The target is an HNH domain-containing protein from Microbacteriaceae, possibly a single domain of it.

Target sequence: MAGRDKSTKARQFRADMKAIWQAINQACGICGQATIDWDAPPNQPDSFELDHIHPLVRRPDLEFEPSNVRPSHHRCNRSRGAGRPMAVVGETSEAW

Starting nanobody, numbered sequentially along the chain: EVQLVESGGGLVQAGGSLRLSCVASGINIRTNAMAWYRQPPGNERDWVATIKGDTIVYADSVKGRFTVSRDNAKNTLYLQMNSLEPEDTATYYCWDFDAIIWGQGTLVTVSS

Predicted complex (target, then binder):
């Protein structure tokens, strides 16, 4: 029922996290620089992206967990490579 | 090693006050972005307030009733909670945006 409107929940979660991070000008979680352009349109190099620390394909249960998200530059998010394949299992499969 | 330890939770009557502490080690609470979150029973964690440097931001539901402060000498973050309501019942967590770490939480129960 309420949980089935996942796209609305995802949009609200993203907006809530963005507002929190923007208020403190939080640094990009990938490069560490506090240079995210919070007002830029999407897909600009410095535009804001919500980055899931454990990717959704591996941990869908953490999609809306505040400890599993960080802000990032679009360019940093785009350049982030895939993690190691299956060699990391259980606890270590999500460590890097 | 980075660690956050919350304390000060307990049972309090509606209208009462309580002060929570979060003792940090392995990080510098003065420079890091820190927050309080809470998790009501059977619900997800809700943001309460954030502090970084001189900037403090509160959720609307607690504004005017809760105050965040810190003691840099003790590397401790505080949450002063006044005019408590039963809806404030939750486990309260300290969070560090930069270290990506939670504390283990402290339970606050507000009885009507």
């Amino acid at each position: 029922m309420a949980g089935r409107d996942k796209s609305t929940k995802a949009r609200q979660f993203r907006a809530d996290m963005k507002a929190i991070w923007q208020a403190i000008n939080q640094a990009c979680g990938i490069c560490g620089q506090a240079t995210i352009d919070w007002d830029a349109p999407p897909n600009q190099p410095d535009s804001f992206e919500l980055d899931h620390i454990h990717p959704l394909v591996r941990r869908p249960d953490l999609e809306f967990e505040p400890s599993n998200v960080r802000p990032s530059h679009h360019r940093c998010n785009r350049s982030r490579g895939a993690g190691r394949p299956m060699a990391v299992v259980g606890e270590t499969s999500e460590a890097w | 090693e980075v660690q956050l330890v919350e304390s000060g939770g307990g049972l309090v009557q509606a209208g009462g006050s309580l002060r929570l502490s979060c003792v940090a080690s392995g990080i510098n609470i003065r420079t890091n972005a820190m927050a309080w979150y809470r998790q009501p029973p059977g619900n997800e964690r809700d943001w309460v307030a954030t502090i970084k440097g001189d900037t403090i931001v509160y959720a609307d539901s607690v504004k005017g009733r809760f105050t965040v402060s810190r003691d840099n000498a003790k590397n401790t973050l505080y949450l002063q909670m006044n005019s408590l309501e039963p809806e404030d019942t939750a486990t309260y967590y300290c969070w560090d945006f930069d270290a990506i770490i939670w504390g283990q939480g402290t339970l606050v129960t507000v009885s009507s």

Every structure and every effect on binding described here is a computational prediction, not a measurement.

Problem: What does p.Ile100Leu, in the nanobody's CDR3, do to the starting design?

Solution: It is predicted to improve binding. Ile100 makes only glancing contact with the target's Ile53 and Ser67, and Leu100 just grazes Ile53. The two side chains are equally large and nonpolar, but leucine branches farther from the backbone, which may let the loop settle more easily. The contacts themselves do not explain the gain. This mutant becomes the working design.

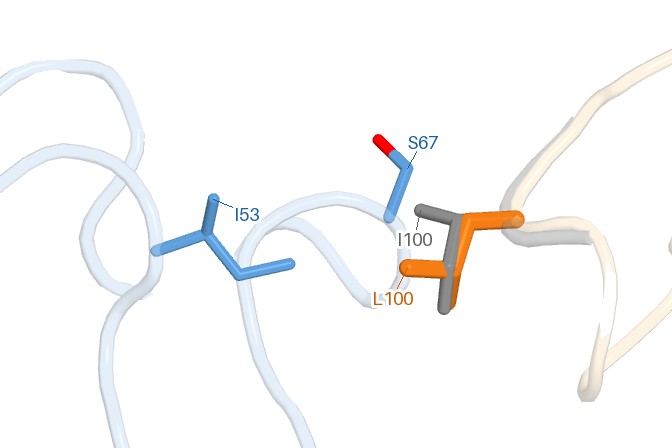
The p.Ile100Leu substitution near target Ile53 and Ser67, with the old side chain in gray, the new one in orange and target residues in blue. These views use one predicted model apiece and draw its polar contacts as dashes; the text counts only contacts that most of the models share.

Problem: How does the working design respond to p.Val57Ser in CDR2?

Solution: Predicted binding is about the same. Val57 brushes Ala23 on a target helix, and the smaller, polar serine does likewise. So light a contact seems to depend little on which of the two supplies it. The working design keeps Val57.

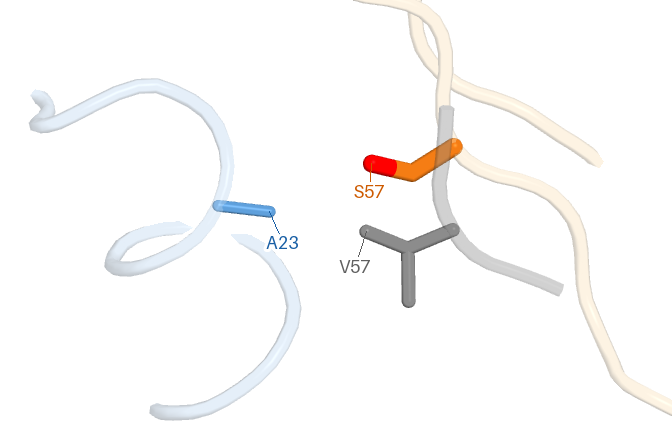
The p.Val57Ser substitution beside target Ala23.

Problem: What happens when p.Asp98Ala trims a CDR3 side chain to a methyl group?

Solution: The modelled interaction gets weaker. Asp98 hydrogen-bonds to Gln26 in a target loop, whereas alanine has no polar group to offer and makes no lasting contact. Other links appear: nanobody Arg45 forms a salt bridge with target Glu65, nanobody Trp102 hydrogen-bonds to the same glutamate, and nanobody Lys52 bonds to the backbone of target Ile24. They apparently do not make up for the lost bond, and Asp98 stays.

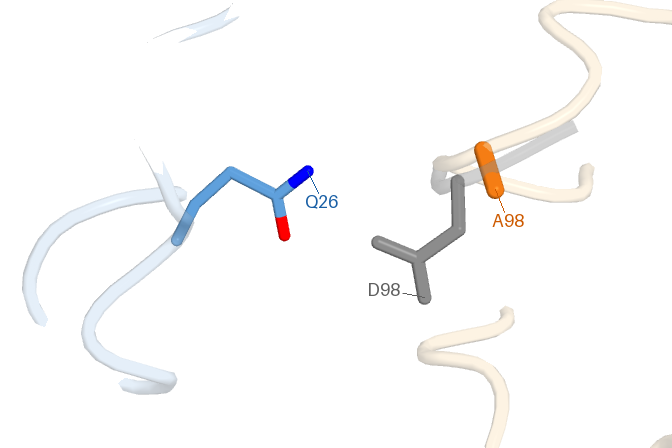
The p.Asp98Ala substitution with target Gln26.

Problem: In CDR2, p.Thr50Ile exchanges a small polar residue for a larger nonpolar one. How does the mutant fare?

Solution: It ranks lower than the working design. Thr50 rests against the target's helical Ile24, while Ile50 lies against Ile20 instead. In the nanobody, Trp95 gains contact with target Pro66 and Tyr37 loses it. Isoleucine might seem a natural partner for this hydrophobic surface, but the extra bulk may shift how the two proteins sit together. Thr50 is retained.

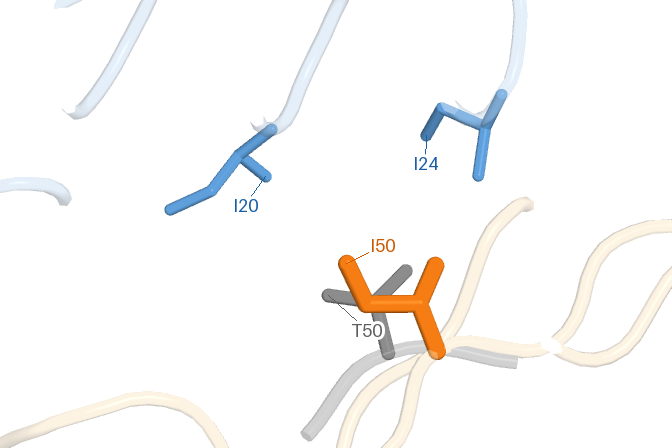
The p.Thr50Ile substitution near target Ile20 and Ile24.

Problem: What follows from p.Phe97Ser in CDR3?

Solution: This mutant is less likely to bind, by the model. Phe97 lies across the target's Ile20, Trp21 and Ile24, and its backbone hydrogen-bonds to Gln26. Serine keeps only a faint contact with Gln26. Nanobody Thr50 picks up Ile20, but Trp102 loses its packing against target Pro66. A short, polar side chain probably leaves the hydrophobic face of the helix poorly covered. The substitution is dropped.

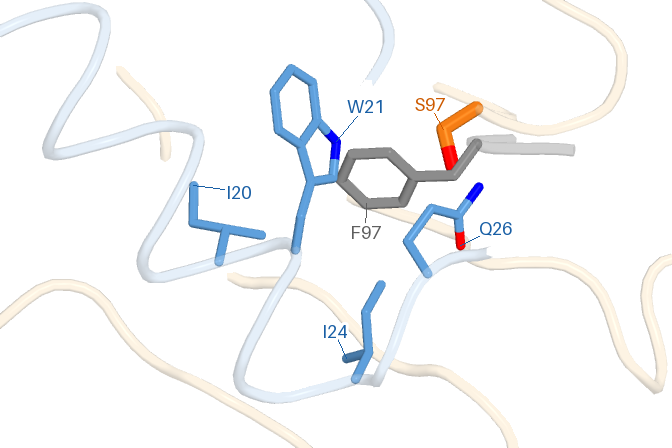
The p.Phe97Ser substitution with target Ile20, Trp21, Ile24 and Gln26.

Problem: The CDR3 substitution p.Asp98Glu keeps the negative charge and lengthens the side chain. What is the result?

Solution: Predicted binding is weaker. The hydrogen bond from Asp98 to the target's Gln26 gives way to a marginal contact. Hydrogen bonds depend on distance and angle, and one more methylene probably puts the carboxylate out of position. Charge alone does not seem to be enough, so the working design keeps its aspartate.

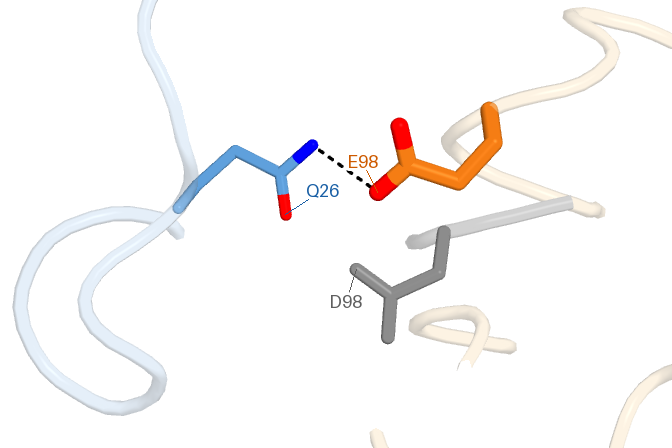
The p.Asp98Glu substitution beside target Gln26.

Problem: How does p.Asp98Tyr, which brings an aromatic ring and a hydroxyl to the same position, compare with the working design?

Solution: It is predicted to impair binding. Tyrosine can form hydrogen bonds, yet it loses aspartate's bond to target Gln26 and finds no stable partner, perhaps because its hydroxyl sits too far out. As in the alanine mutant, nanobody Arg45 pairs with target Glu65 and nanobody Lys52 bonds to the backbone of target Ile24, again without offsetting the loss. It is not carried forward.

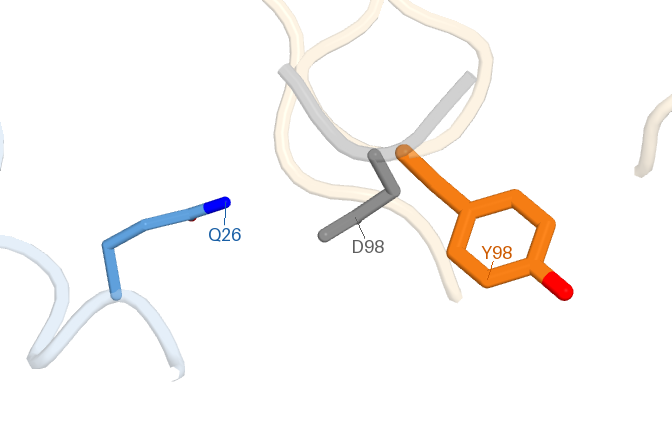
The p.Asp98Tyr substitution with target Gln26.

Problem: What is the effect of removing a positive charge from CDR2 with p.Lys52Met?

Solution: The modelled interaction gets much weaker. Lys52 lies along the target's Ile24, a contact that methionine's long nonpolar chain might be expected to preserve. The model cannot place the mutant on the target with confidence, however, so there are no new contacts to interpret. Lysine's charged tip may matter in a way that the packing does not reveal. Lys52 stays.

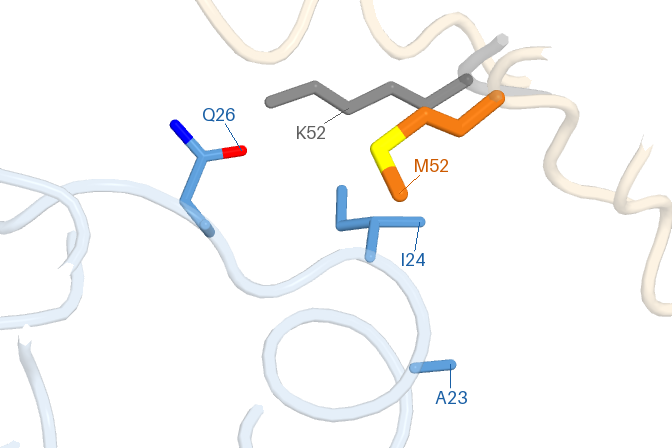
The p.Lys52Met substitution near target Ala23, Ile24 and Gln26.

Problem: What does the model make of p.Asp98Trp in CDR3?

Solution: The mutant ranks far lower. Where Asp98 holds a hydrogen bond to target Gln26, the tryptophan version yields no reliable arrangement of the complex. A large indole is plausibly a poor substitute for a short polar group, though the uncertain structure cannot confirm a clash. The working design is unchanged.

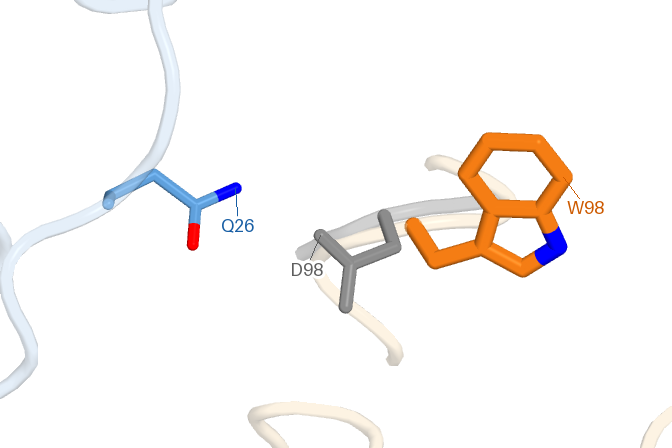
The p.Asp98Trp substitution near target Gln26, with the mutant laid onto the earlier design's pose.

Problem: With p.Phe97Met, a flexible nonpolar chain replaces a ring in CDR3. How does that turn out?

Solution: Predicted binding is stronger. Met97 makes only light contact with the target's Ile20, Trp21, Ile24 and Gln26, giving up phenylalanine's closer packing and its backbone hydrogen bond. Meanwhile, nanobody Thr50 gains contact with target Ile20, and nanobody Trp95 with target Pro66. Unlike serine, methionine may keep the hydrophobic patch covered, while being pliable enough to let its neighbors move in. Met97 joins Leu100 in the working design.

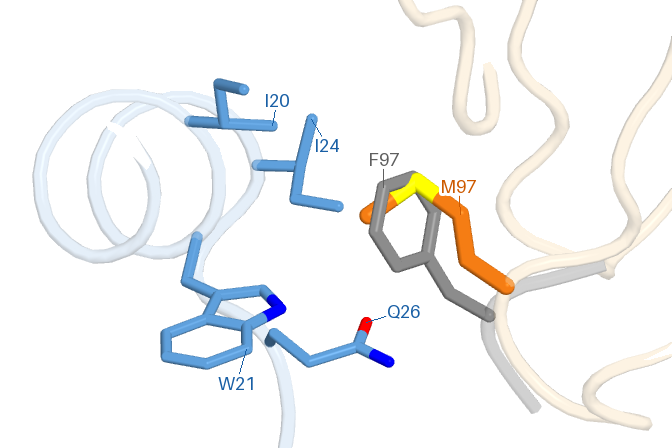
The p.Phe97Met substitution with target Ile20, Trp21, Ile24 and Gln26.

Problem: What comes of placing a large aromatic residue in CDR2 through p.Thr55Trp?

Solution: The mutant is much less likely to bind, by the model. Thr55 skims the target's Ala23 and Ile24, and tryptophan, for all its surface, makes no persistent contact with the target. Losing such light contacts hardly explains so large a drop, though the ring may disturb the shape of CDR2. Thr55 is kept.

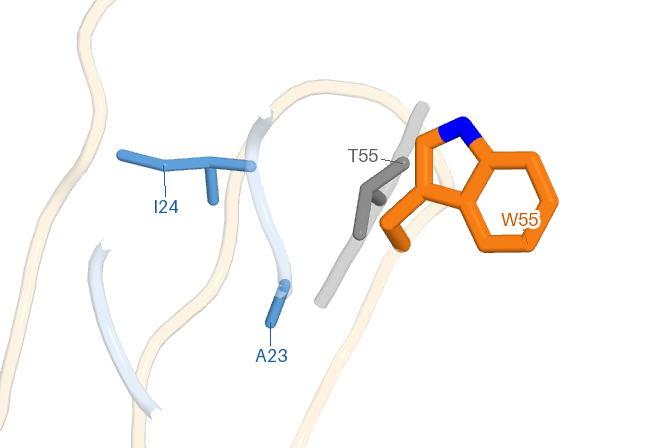
The p.Thr55Trp substitution near target Ala23 and Ile24.

Problem: What does p.Arg30Ser, in CDR1, do to the working design?

Solution: It leaves the modelled interaction essentially unchanged. Neither arginine nor serine engages the target consistently, which probably explains why losing both length and positive charge matters so little here. The working design retains Arg30.

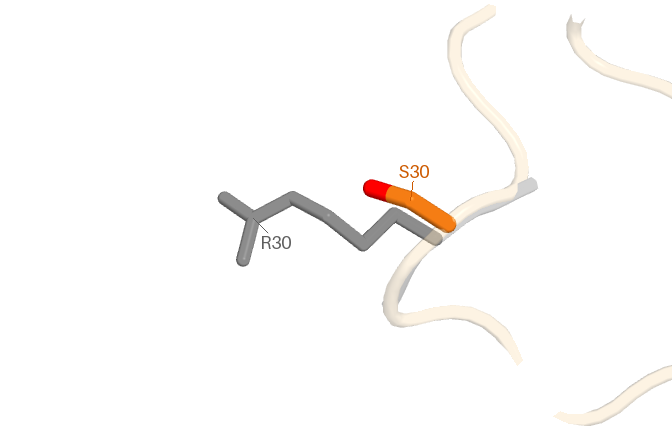
The p.Arg30Ser substitution, with no target residue close enough to be drawn.

Problem: How does the working design take a longer, unbranched side chain in CDR2, as in p.Thr50Met?

Solution: Predicted binding is far weaker. Thr50 now sits against both Ile20 and Ile24 of the target, and methionine contacts the same residues, but nanobody Val57 loses the packing it has acquired against target Ala23. That alone does not account for the size of the drop. As with isoleucine, a larger side chain may keep CDR2 from seating closely on the helix. The substitution is set aside.

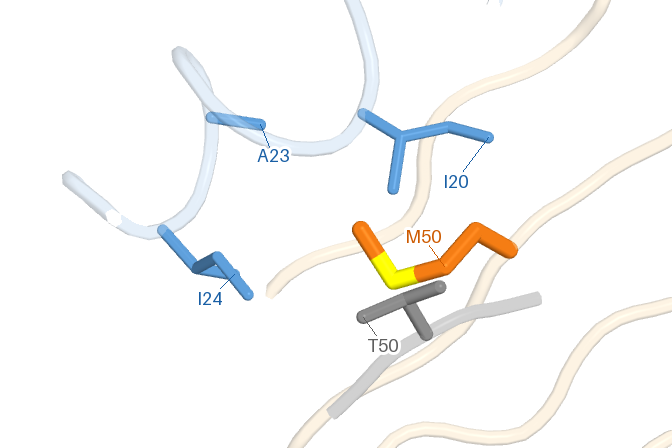
The p.Thr50Met substitution with target Ile20, Ala23 and Ile24.

Problem: Leucine resembles aspartate in shape but is nonpolar. What happens with p.Asp98Leu in CDR3?

Solution: The mutant ranks far below the working design. The hydrogen bond to target Gln26 disappears, and leucine forms no dependable contact in its place. Together with the alanine, glutamate, tyrosine and tryptophan mutants, this suggests that the position needs both aspartate's short reach and its polar end. Asp98 remains.

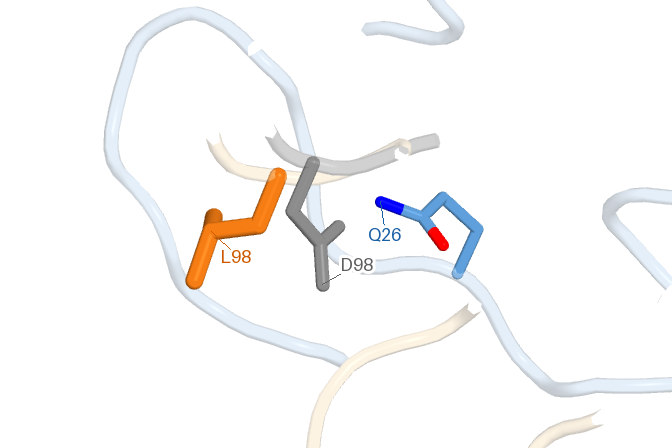
The p.Asp98Leu substitution beside target Gln26.

Problem: What is the outcome of p.Ala33Tyr in CDR1?

Solution: It is predicted to impair binding severely. Ala33 sits just within reach of the target's Ile24 and Gln26, and with tyrosine the model finds no trustworthy placement for the nanobody. A space that accommodates a methyl group may be too tight for a ring, although this is only an inference. The working design keeps Ala33.

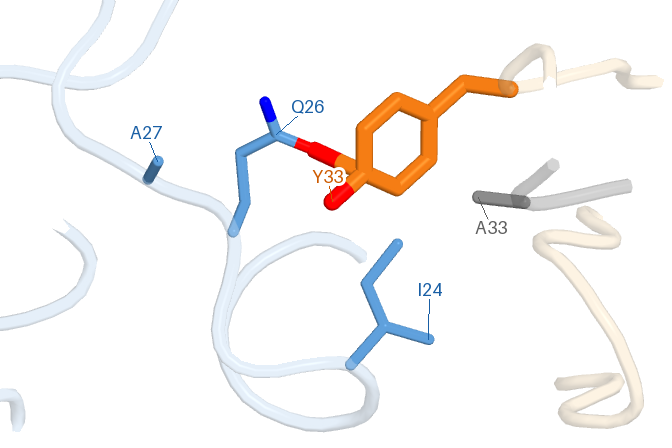
The p.Ala33Tyr substitution near target Ile24, Gln26 and Ala27.

Problem: In CDR3, p.Ala99Ser adds a hydroxyl group. How does this mutant compare?

Solution: The modelled interaction gets much stronger. Neither alanine nor serine holds a contact with the target, but the neighboring Leu100 now nestles against target Ser67. The effect therefore looks indirect: serine may favor a CDR3 shape that presents its neighbors better. The contacts explain only part of so large a gain. Ser99 is carried into the working design.

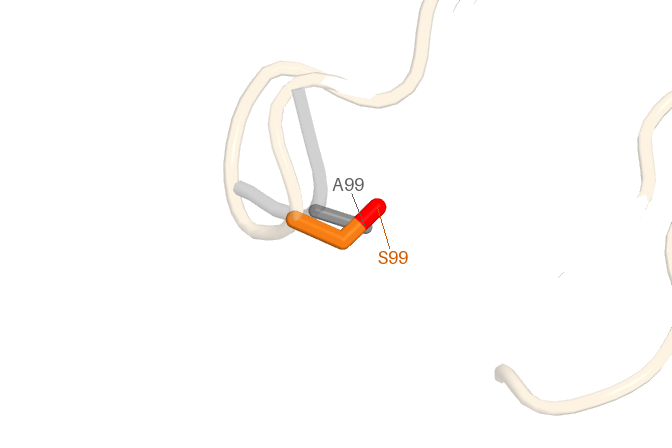
The p.Ala99Ser substitution, with no target residue near enough to be shown.

Problem: What does p.Thr50Tyr, in CDR2, do to this working design?

Solution: By the model, it makes binding much less likely. Thr50 fits against the target's Ile20 and Ile24, whereas the tyrosine mutant cannot be positioned with any certainty. Tyrosine retains a hydroxyl but, like isoleucine and methionine, is larger than threonine, so limited room is a plausible common explanation. Thr50 stays.

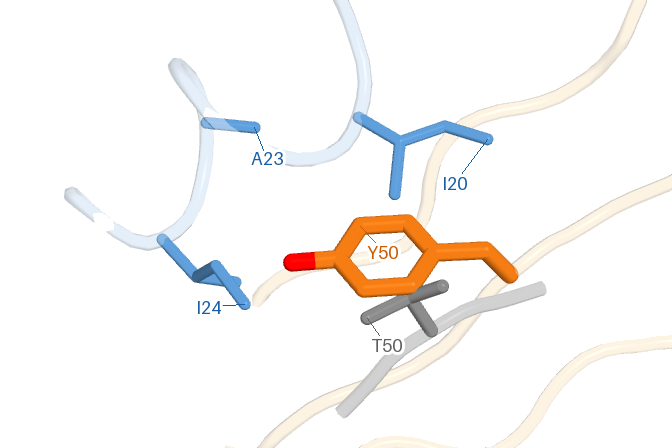
The p.Thr50Tyr substitution near target Ile20, Ala23 and Ile24.

The best design overall is p.Phe97Met/p.Ala99Ser/p.Ile100Leu, with all its substitutions in CDR3. Its predicted binding is far stronger than that of the starting nanobody, and its interface is modelled with confidence.

Final sequence: EVQLVESGGGLVQAGGSLRLSCVASGINIRTNAMAWYRQPPGNERDWVATIKGDTIVYADSVKGRFTVSRDNAKNTLYLQMNSLEPEDTATYYCWDMDSLIWGQGTLVTVSS

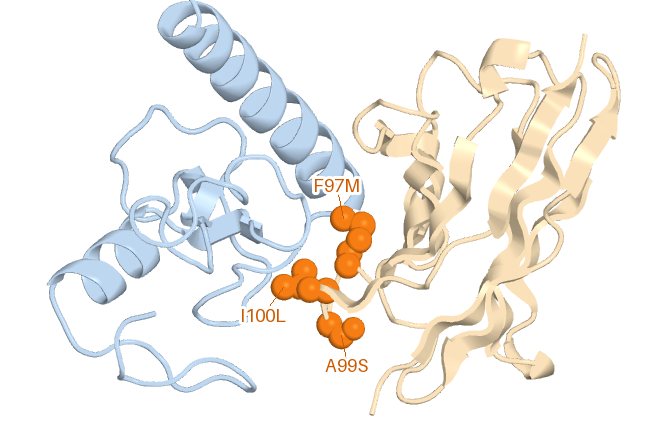
The whole final complex, with the target in pale blue, the nanobody in pale orange and the side chains that differ from the start as orange spheres.

The predictions favor a binder that covers the target's helical Ile20, Ala23 and Ile24 without crowding them. The nanobody does this with Trp47, a compact Thr50, the long Lys52, Val57 and a flexible, nonpolar Met97. Beside that patch, target Gln26 is best served by the short carboxylate of Asp98.

The target loop from Glu65 to Ser67 is met by the nanobody's aromatic Tyr37, Trp95 and Trp102, with Trp102 also supplying hydrogen bonds, while nanobody Glu44 forms a salt bridge with target Lys9. These nanobody positions are never varied, so their importance is inferred from contacts alone. Leucine is favored at nanobody position 100, against target Ser67, and serine at 99 appears to help indirectly.

Nanobody positions 30 and 57 tolerate serine. The changes to avoid, according to the predictions, are added bulk at 33, 50 or 55, a small polar residue at 97, methionine in place of Lys52, and any substitution that costs Asp98 its hydrogen bond to the target's Gln26.